Sequence changes in a minibinder against a Serratia N-acetyltransferase

The starting design was a helical minibinder of 87 residues, set against a mostly loop-covered face of an N-acetyltransferase from Serratia.

Target sequence: MAVSIEETAVTDTGFAALVTALDDYQQPLYPAASCYSVSVEEMTSSETCAFVAKSAGDYAGCGCLYISEGKIAEIKRMYVDPRFRGQGIAYRLIEVIEQKAQSLGYGELYLETGVNQPEAISLYRKTGYRQTTRFGNYPPDPLSIYMMKRLKGQA

Starting binder: RRRRRYSLRDFLRRVRRLLRRGEEYNEENVLMSLFGQAEDFDLESDEERRLVAEYRRLFRAWNDDEDDEDVLAELRAEFRRLLALVQ

Predicted structure:
């Protein structure tokens, strides 16, 4: 079945629903102080590019490219609805986000994830992300894992 | 890059609590977390500096070759030495 990836507004209702599902998924995994979610306001006021995956008209997944104050390019808000897992949707979203970061001139793409998300860690490693040191304004947190990939070609 | 100091022992106590909860935490993921913050610790003794330096060396070697079981075994042993600082 064909899956399309579309850039969307951070205020898109389908994107918002997926972000809510992600928050519900993450809430029992970490204490609130270790949840480093970005708000809609933060995404709106920053250089954020939001993406959704659709399958047969259904919102199947989301992710965004978030550019922080220090001009650090970061993947945020990655989520695939469990009903659509196993179809390579997360790979497709990562690829599109990387392409967007490259088009904006970024040579590195970062992320933070948690020790309780082994599937996310595995996914990022399989797509070429490797452990790096803490970046940006993240506080030290033993629940946090930081990864980075050098993006190919800036032509 | 601006760095904030963080007590190695306080961090290790938090890690030890996570490991006691055990069922939802993968040891390799905790190793990755410790590495991510190893440059930011306030290291107060020669023992702490030596252990963190060796941990970082082993982690980089393992991160370069994920299939090296001998390096992973050494990394786990070093991790346990770090945890022993707070028992």
């Amino acid at each position: 079945m064909a899956v399309s990836i579309e850039e969307t507004a951070v205020t898109d209702t389908g994107f918002a629903a997926l972000v809510t599902a992600l928050d519900d998924y993450q809430q029992p995994l970490y204490p609130a102080a270790s949840c480093y979610s970005v708000s809609v306001e933060e995404m709106t006021s920053s250089e954020t590019c939001a993406f959704v995956a659709k399958s047969a008209g259904d919102y199947a997944g989301c992710g965004c490219l978030y550019i922080s104050e220090g001009k650090i390019a970061e993947i945020k808000r990655m989520y695939v609805d469990p009903r659509f897992r196993g179809q390579g949707i997360a790979y497709r979203l990562i690829e599109v986000i990387e392409q967007k970061a490259q088009s904006l001139g970024y040579g590195e793409l970062y992320l933070e994830t948690g020790v309780n998300q082994p599937e996310a860690i595995s996914l990022y490693r399989k797509t070429g992300y490797r452990q790096t040191t803490r970046f940006g304004n993240y506080p030290p947190d033993p629940l946090s894992i930081y990864m980075m990939k050098r993006l190919k070609g800036q032509a | 890059r601006r760095r904030r100091r963080y007590s190695l022992r306080d961090f290790l106590r938090r890690v030890r609590r996570l490991l006691r909860r055990g069922e939802e935490y993968n040891e390799e993921n905790v190793l990755m977390s410790l590495f991510g913050q190893a440059e930011d610790f306030d290291l107060e003794s020669d023992e702490e500096r030596r252990l963190v330096a060796e941990y970082r060396r082993l982690f980089r070697a393992w991160n370069d070759d994920e299939d090296d079981e001998d390096v992973l075994a050494e990394l786990r042993a070093e991790f346990r030495r770090l945890l022993a600082l707070v028992q």

Binder helix 2 formed the center of the interface, lying across target V115, Q131 and I145 and hydrogen bonding to the target backbone at R134, D141, P142 and S144. Helix 1 covered target P142 and L143, while helix 3 reached target Q131. Acidic binder residues paired with target R125, R130 and R134. Throughout, residues numbered above 100 belong to the target and the rest to the binder.

All structures were modelled, and the effect of each replacement was inferred from computation rather than measured. Each mutant was made from, and compared with, the parent sequence, meaning the best design up to that point.

1. The first mutant was S33→V + G36→Q + E39→Y. S33 had hydrogen bonded to the backbone of target P142 and S144, G36 had made a backbone-to-backbone hydrogen bond with R134, and E39 had rested on T133. The combination was predicted to weaken binding and was dropped. No reliable placement of the binder emerged. Valine lacks serine's hydroxyl, and glutamine needs room that glycine does not, so either may have disturbed the close approach of helix 2.

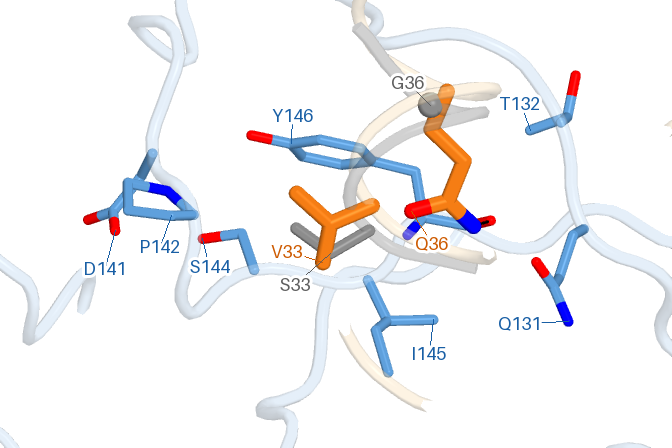
G36→Q and S33→V near target Q131, P142, S144 and I145, with old side chains in gray, new ones in orange and target residues in blue. Throughout, dashed lines are the polar contacts of just the one model drawn; the text follows the consensus of the predictions, so the two can differ.

2. Q37→H changed a helix 2 residue that lay against target P140 and hydrogen bonded to the backbone of D141. This replacement was expected to enhance affinity greatly, and the mutant became the parent sequence. Histidine kept both interactions and also packed against D141 and Y146. Elsewhere, binder E24 and N26 gained backbone hydrogen bonds to target N116, while M32 lost its packing. A compact, less flexible polar side chain may have seated the helix better.

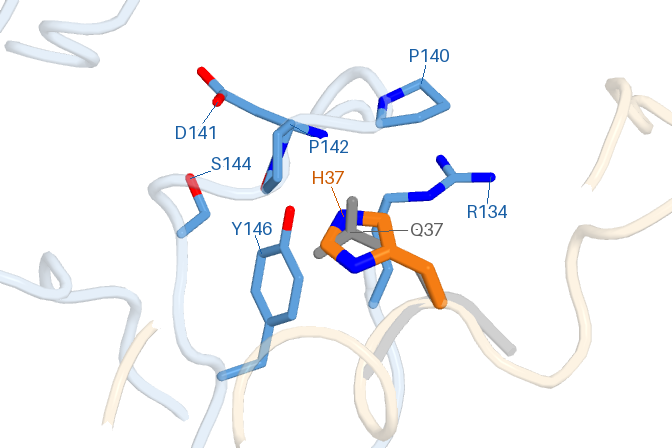
Q37→H beside target P140, D141 and Y146.

3. H37→N replaced the ring that touched target P140, D141 and Y146. Predicted binding was essentially unchanged, and histidine stayed. Asparagine retained the P140 contact and the bond to the D141 backbone without reaching Y146. Contact with Y146 therefore seemed dispensable, and the shorter reach of both residues relative to glutamine was a likelier advantage.

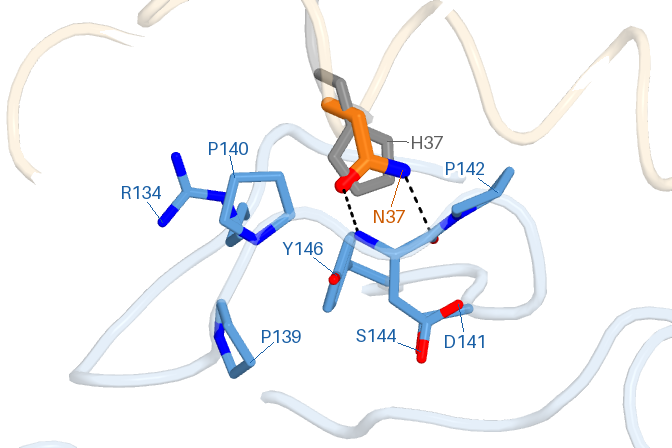
H37→N among target P140, D141 and Y146.

4. Next came R4→E + N29→A + M32→A + E66→P. R4 had no steady partner, N29 had bonded to the target V115 backbone and packed on V115, I121 and I145, M32 had made a backbone hydrogen bond to Q131, and E66 had formed a salt bridge with R125. Together they were predicted to stabilize the complex, and all were carried forward. A29 touched V115, A32 fitted against Q131 and I145, E4 made a backbone hydrogen bond to R134, and P66 only grazed R125. The alanines, small and favorable to helices, may have let helix 2 settle closer, although no single replacement could be credited.

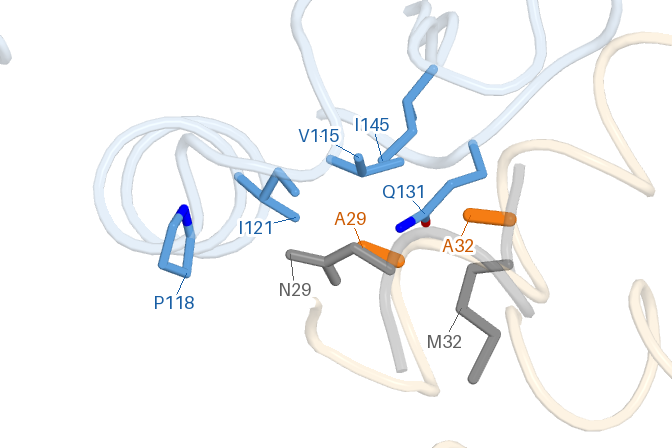
N29→A and M32→A facing target V115, I121, Q131 and I145.

5. A32→Q lengthened the side chain that sat against target Q131 and I145. It was predicted to impair binding, so alanine was retained. Glutamine kept both contacts and even added a hydrogen bond to Q131, but binder F35 lost touch with T133. The extra bond apparently did not repay the cost of fitting a longer, polar group into this space.

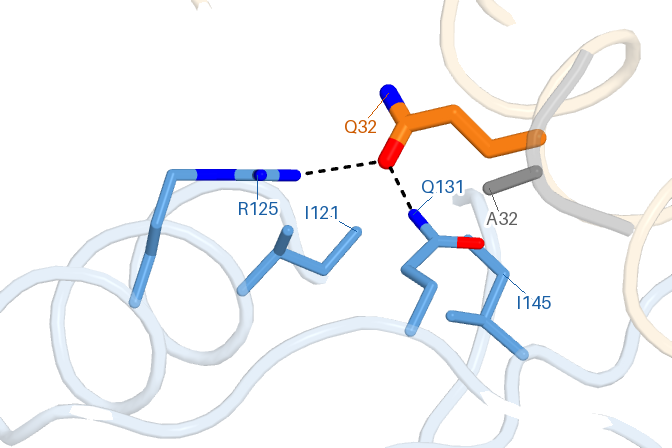
A32→Q next to target Q131 and I145.

6. R2→P altered an N-terminal residue with no lasting target contact. No appreciable change in affinity was expected, and the parent sequence stood. Proline also stayed clear of the target, consistent with a position outside the interface.

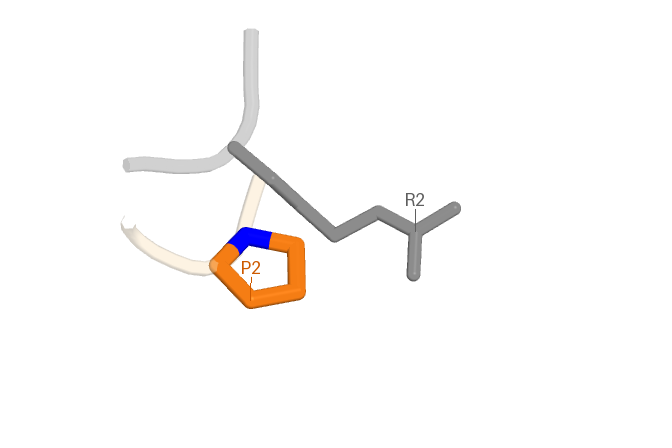
R2→P, with no target residue close enough to be shown.

7. In R3→L, the original arginine had hydrogen bonded to the backbone of target R134 while lying near its positive charge. The predicted stability of the complex was about the same, and R3 was kept. Leucine packed against R134 and F135. Relief of charge repulsion and the new packing may have roughly offset the lost hydrogen bond.

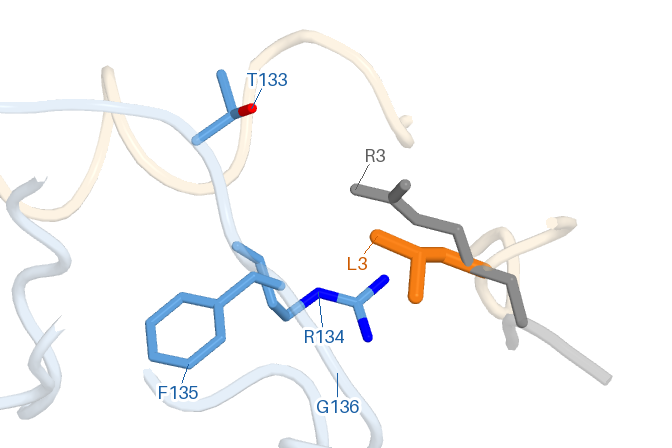
R3→L alongside target R134 and F135.

8. F59→V changed the helix 3 residue that packed against target Q131. The mutant was predicted to destabilize the complex severely and was discarded. Valine still touched Q131, while binder N63 shifted from R125 toward R130 and Q131. These contacts hardly explained so large an effect. The phenyl ring may have filled space or braced the binder's helices in a way that a small, β-branched residue could not.

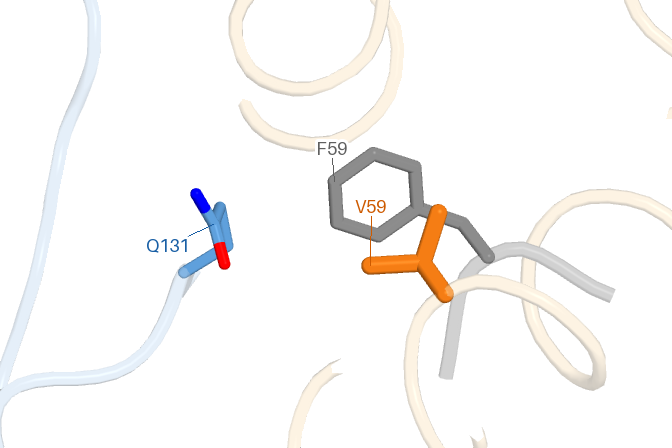
F59→V opposite target Q131.

9. H37→Y replaced a histidine that packed on target P140, D141 and Y146 and hydrogen bonded to Y146 and the D141 backbone. Tyrosine was expected to reduce affinity and was not adopted. It preserved those interactions and added contacts with R134 and the P139 backbone, but binder A32 lost its contact with Q131 and S33 its bond to S144. The larger ring probably displaced helix 2, in keeping with a preference for the more compact histidine or asparagine.

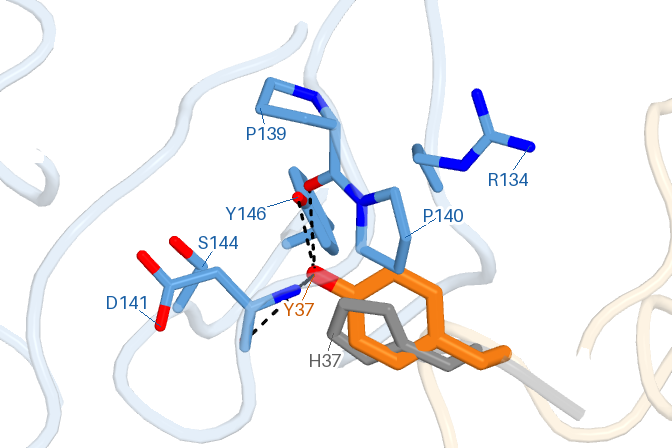
H37→Y with target R134, P139, P140, D141 and Y146.

10. Y25→S removed a helix 2 ring that lay over target V115, N116 and L143. Predicted binding was little affected, and the parent sequence was unchanged. Serine made no persistent contact, so the tyrosine's packing evidently contributed little in this background.

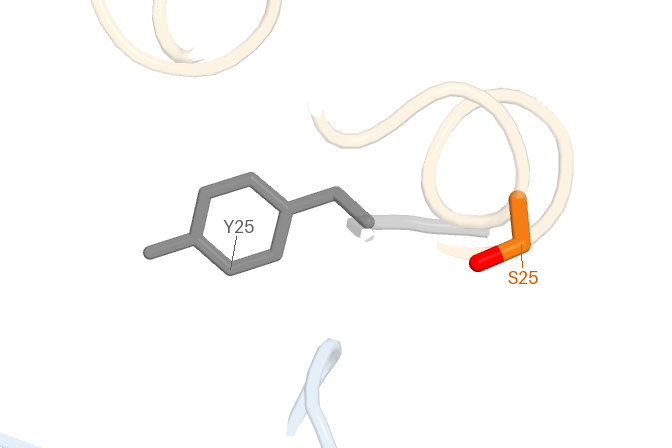
Y25→S, with the old binder superimposed on the new pose and no target residue near enough to draw.

11. V15→Y enlarged a helix 1 residue that had only brushed target P142. It was predicted to strengthen binding and entered the parent sequence. Tyrosine packed against P142, and binder F11 gained contact with P140, although the salt bridge from binder R14 to D141 was among the interactions lost. Aromatic rings pack well on proline, and fuller coverage of this loop was the likely benefit.

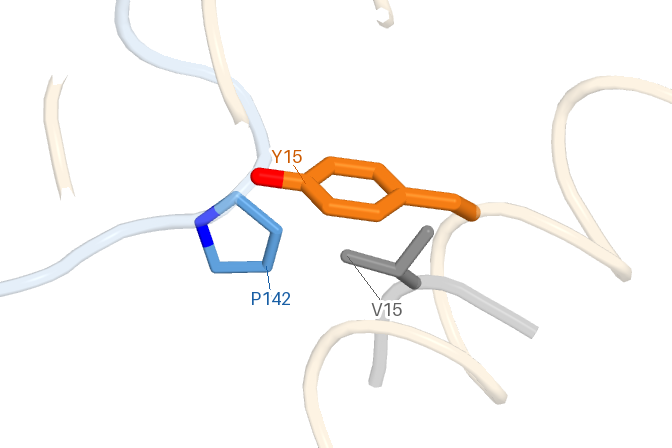
V15→Y beside target P142.

12. P66→I changed a loop residue that by now had no regular target partner. The effect on predicted affinity was negligible, and proline remained. Isoleucine only skimmed target R125, suggesting that this edge of the interface offered little to a hydrophobic side chain.

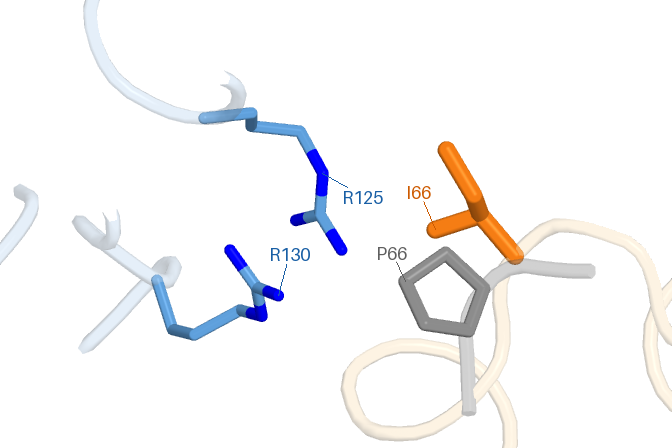
P66→I near target R125 and R130.

13. E4→K reversed the charge of a residue in marginal contact with target R134. The complex was predicted to be about as stable as before, and E4 was left in place. Lysine found no steady partner, so charge at this position appeared to matter little.

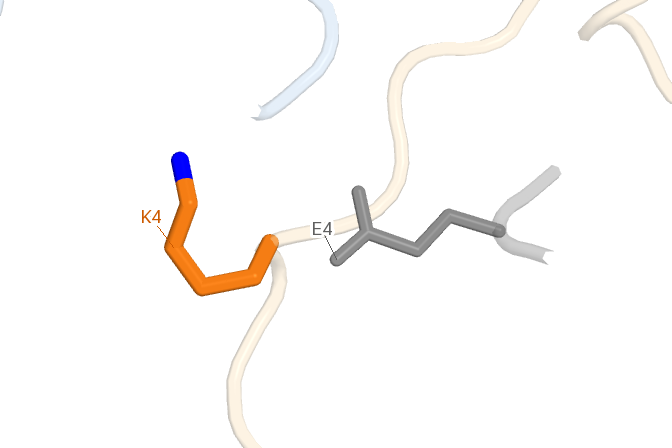
E4→K, with the old binder overlaid on the new pose and no target residue in range.

14. L18→W + D40→N + N63→S altered separate parts of the interface. L18 had packed on target L143, D40 had formed a salt bridge with R134, and N63 had both packed against and hydrogen bonded with R130 and Q131. The set was predicted to impair binding sharply and was rejected. W18 still contacted L143, but N40 and S63 scarcely reached their former partners. Loss of these polar interactions was a plausible cause, though the bulk of tryptophan could also have contributed.

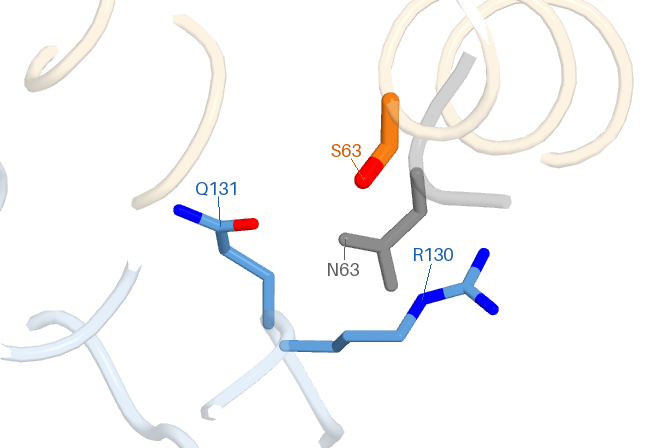
N63→S by target R130 and Q131.

15. In N26→I + F35→Y + V71→L, N26 had just touched target P118, F35 had lain on Q131 and T132, and V71 in helix 4 had no steady target contact. This mutant was expected to enhance affinity and became the parent sequence. Y35 extended its packing to T133, I26 grazed V115 and N116, and L71 remained off the interface. Binder R21 gained a hydrogen bond to N116, and Y25 moved onto P118. Tyrosine may have suited the polar, threonine-rich surface, but the other replacements could have helped by steadying the fold.

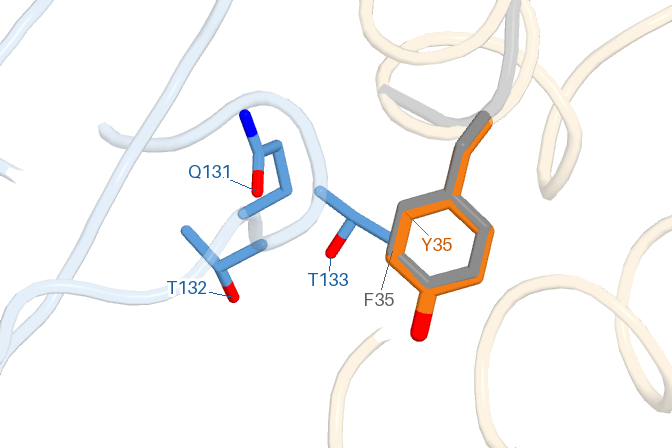
F35→Y over target Q131, T132 and T133.

16. Y6→F removed the hydroxyl from a loop residue resting on target P140. It was predicted to leave binding much as it was, and tyrosine was retained. Phenylalanine made the same contact, implying that the ring alone was sufficient for it.

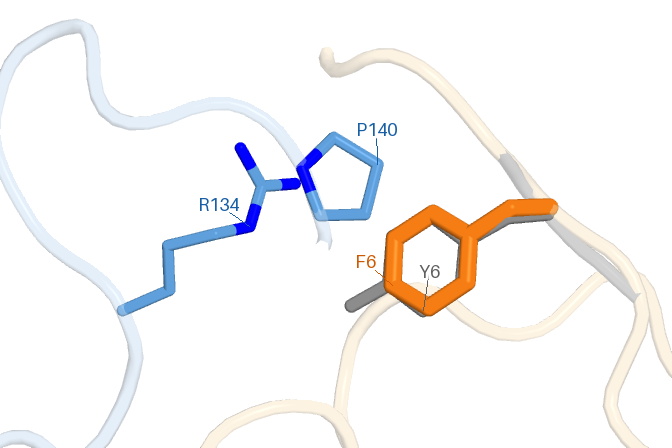
Y6→F near target P140 and R134.

17. Y25→E + A29→Q + Y35→W changed helix 2, where Y25 had touched target P118, A29 had touched V115, and Y35 had covered Q131, T132 and T133. Predicted binding weakened, and the replacements were not kept. E25 had no stable contact, Q29 spread across V115, P118, I121 and I145, and W35 no longer packed on T133. The bond from binder R21 to N116 also disappeared. Since serine had earlier been tolerated at 25, crowding at 29 or 35 was a reasonable suspect, though the new negative charge could not be excluded.

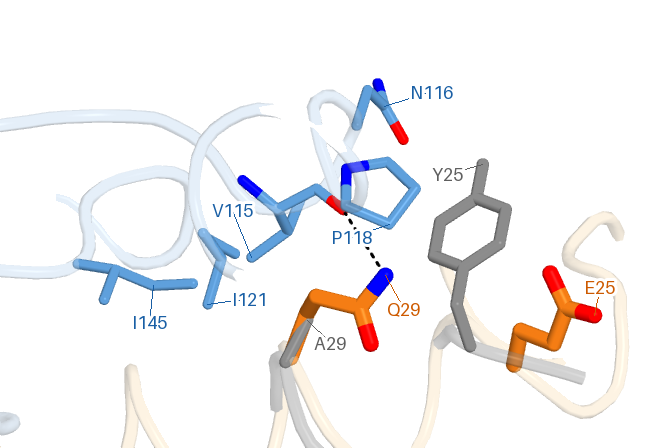
A29→Q and Y25→E near target V115, N116, P118, I121 and I145.

The best design overall was mutant 15, carrying R4→E + V15→Y + N26→I + N29→A + M32→A + F35→Y + Q37→H + E66→P + V71→L. It was predicted to bind far more strongly than the starting design, with a confidently modelled interface.

Final binder: RRRERYSLRDFLRRYRRLLRRGEEYIEEAVLASLYGHAEDFDLESDEERRLVAEYRRLFRAWNDDPDDEDLLAELRAEFRRLLALVQ

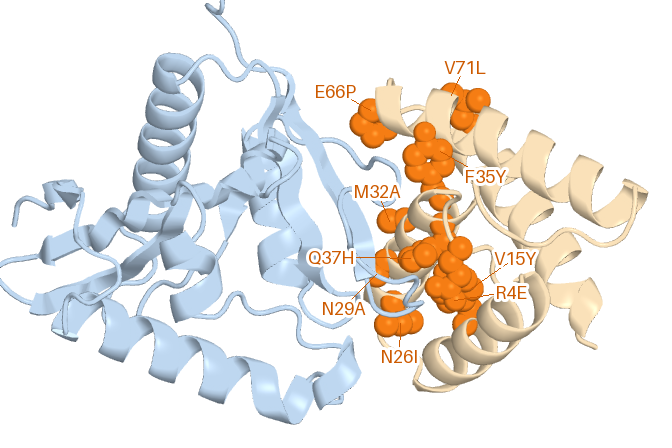
The final complex, with the target in pale blue, the binder in pale orange and side chains that differ from the start as orange spheres.

For this target, the predictions favored a closely seated helix 2 with a compact polar residue, histidine or asparagine, at binder position 37 against the target's P140 and D141 backbone. They also favored alanine at 32 against Q131 and I145, an aromatic ring at 15 on P142, and the retention of F59 beside Q131. Support for A29 and Y35, and for preserving S33, G36, D40 and N63 with their polar interactions, came only from combined replacements. Positions 2, 3, 4, 6, 25 and 66 tolerated the single changes tried. The predictions argued against tyrosine at 37, glutamine at 32 and valine at 59. Along helix 2, extra contacts from a larger side chain did not ensure stronger predicted binding, and a close fit appeared to count for more.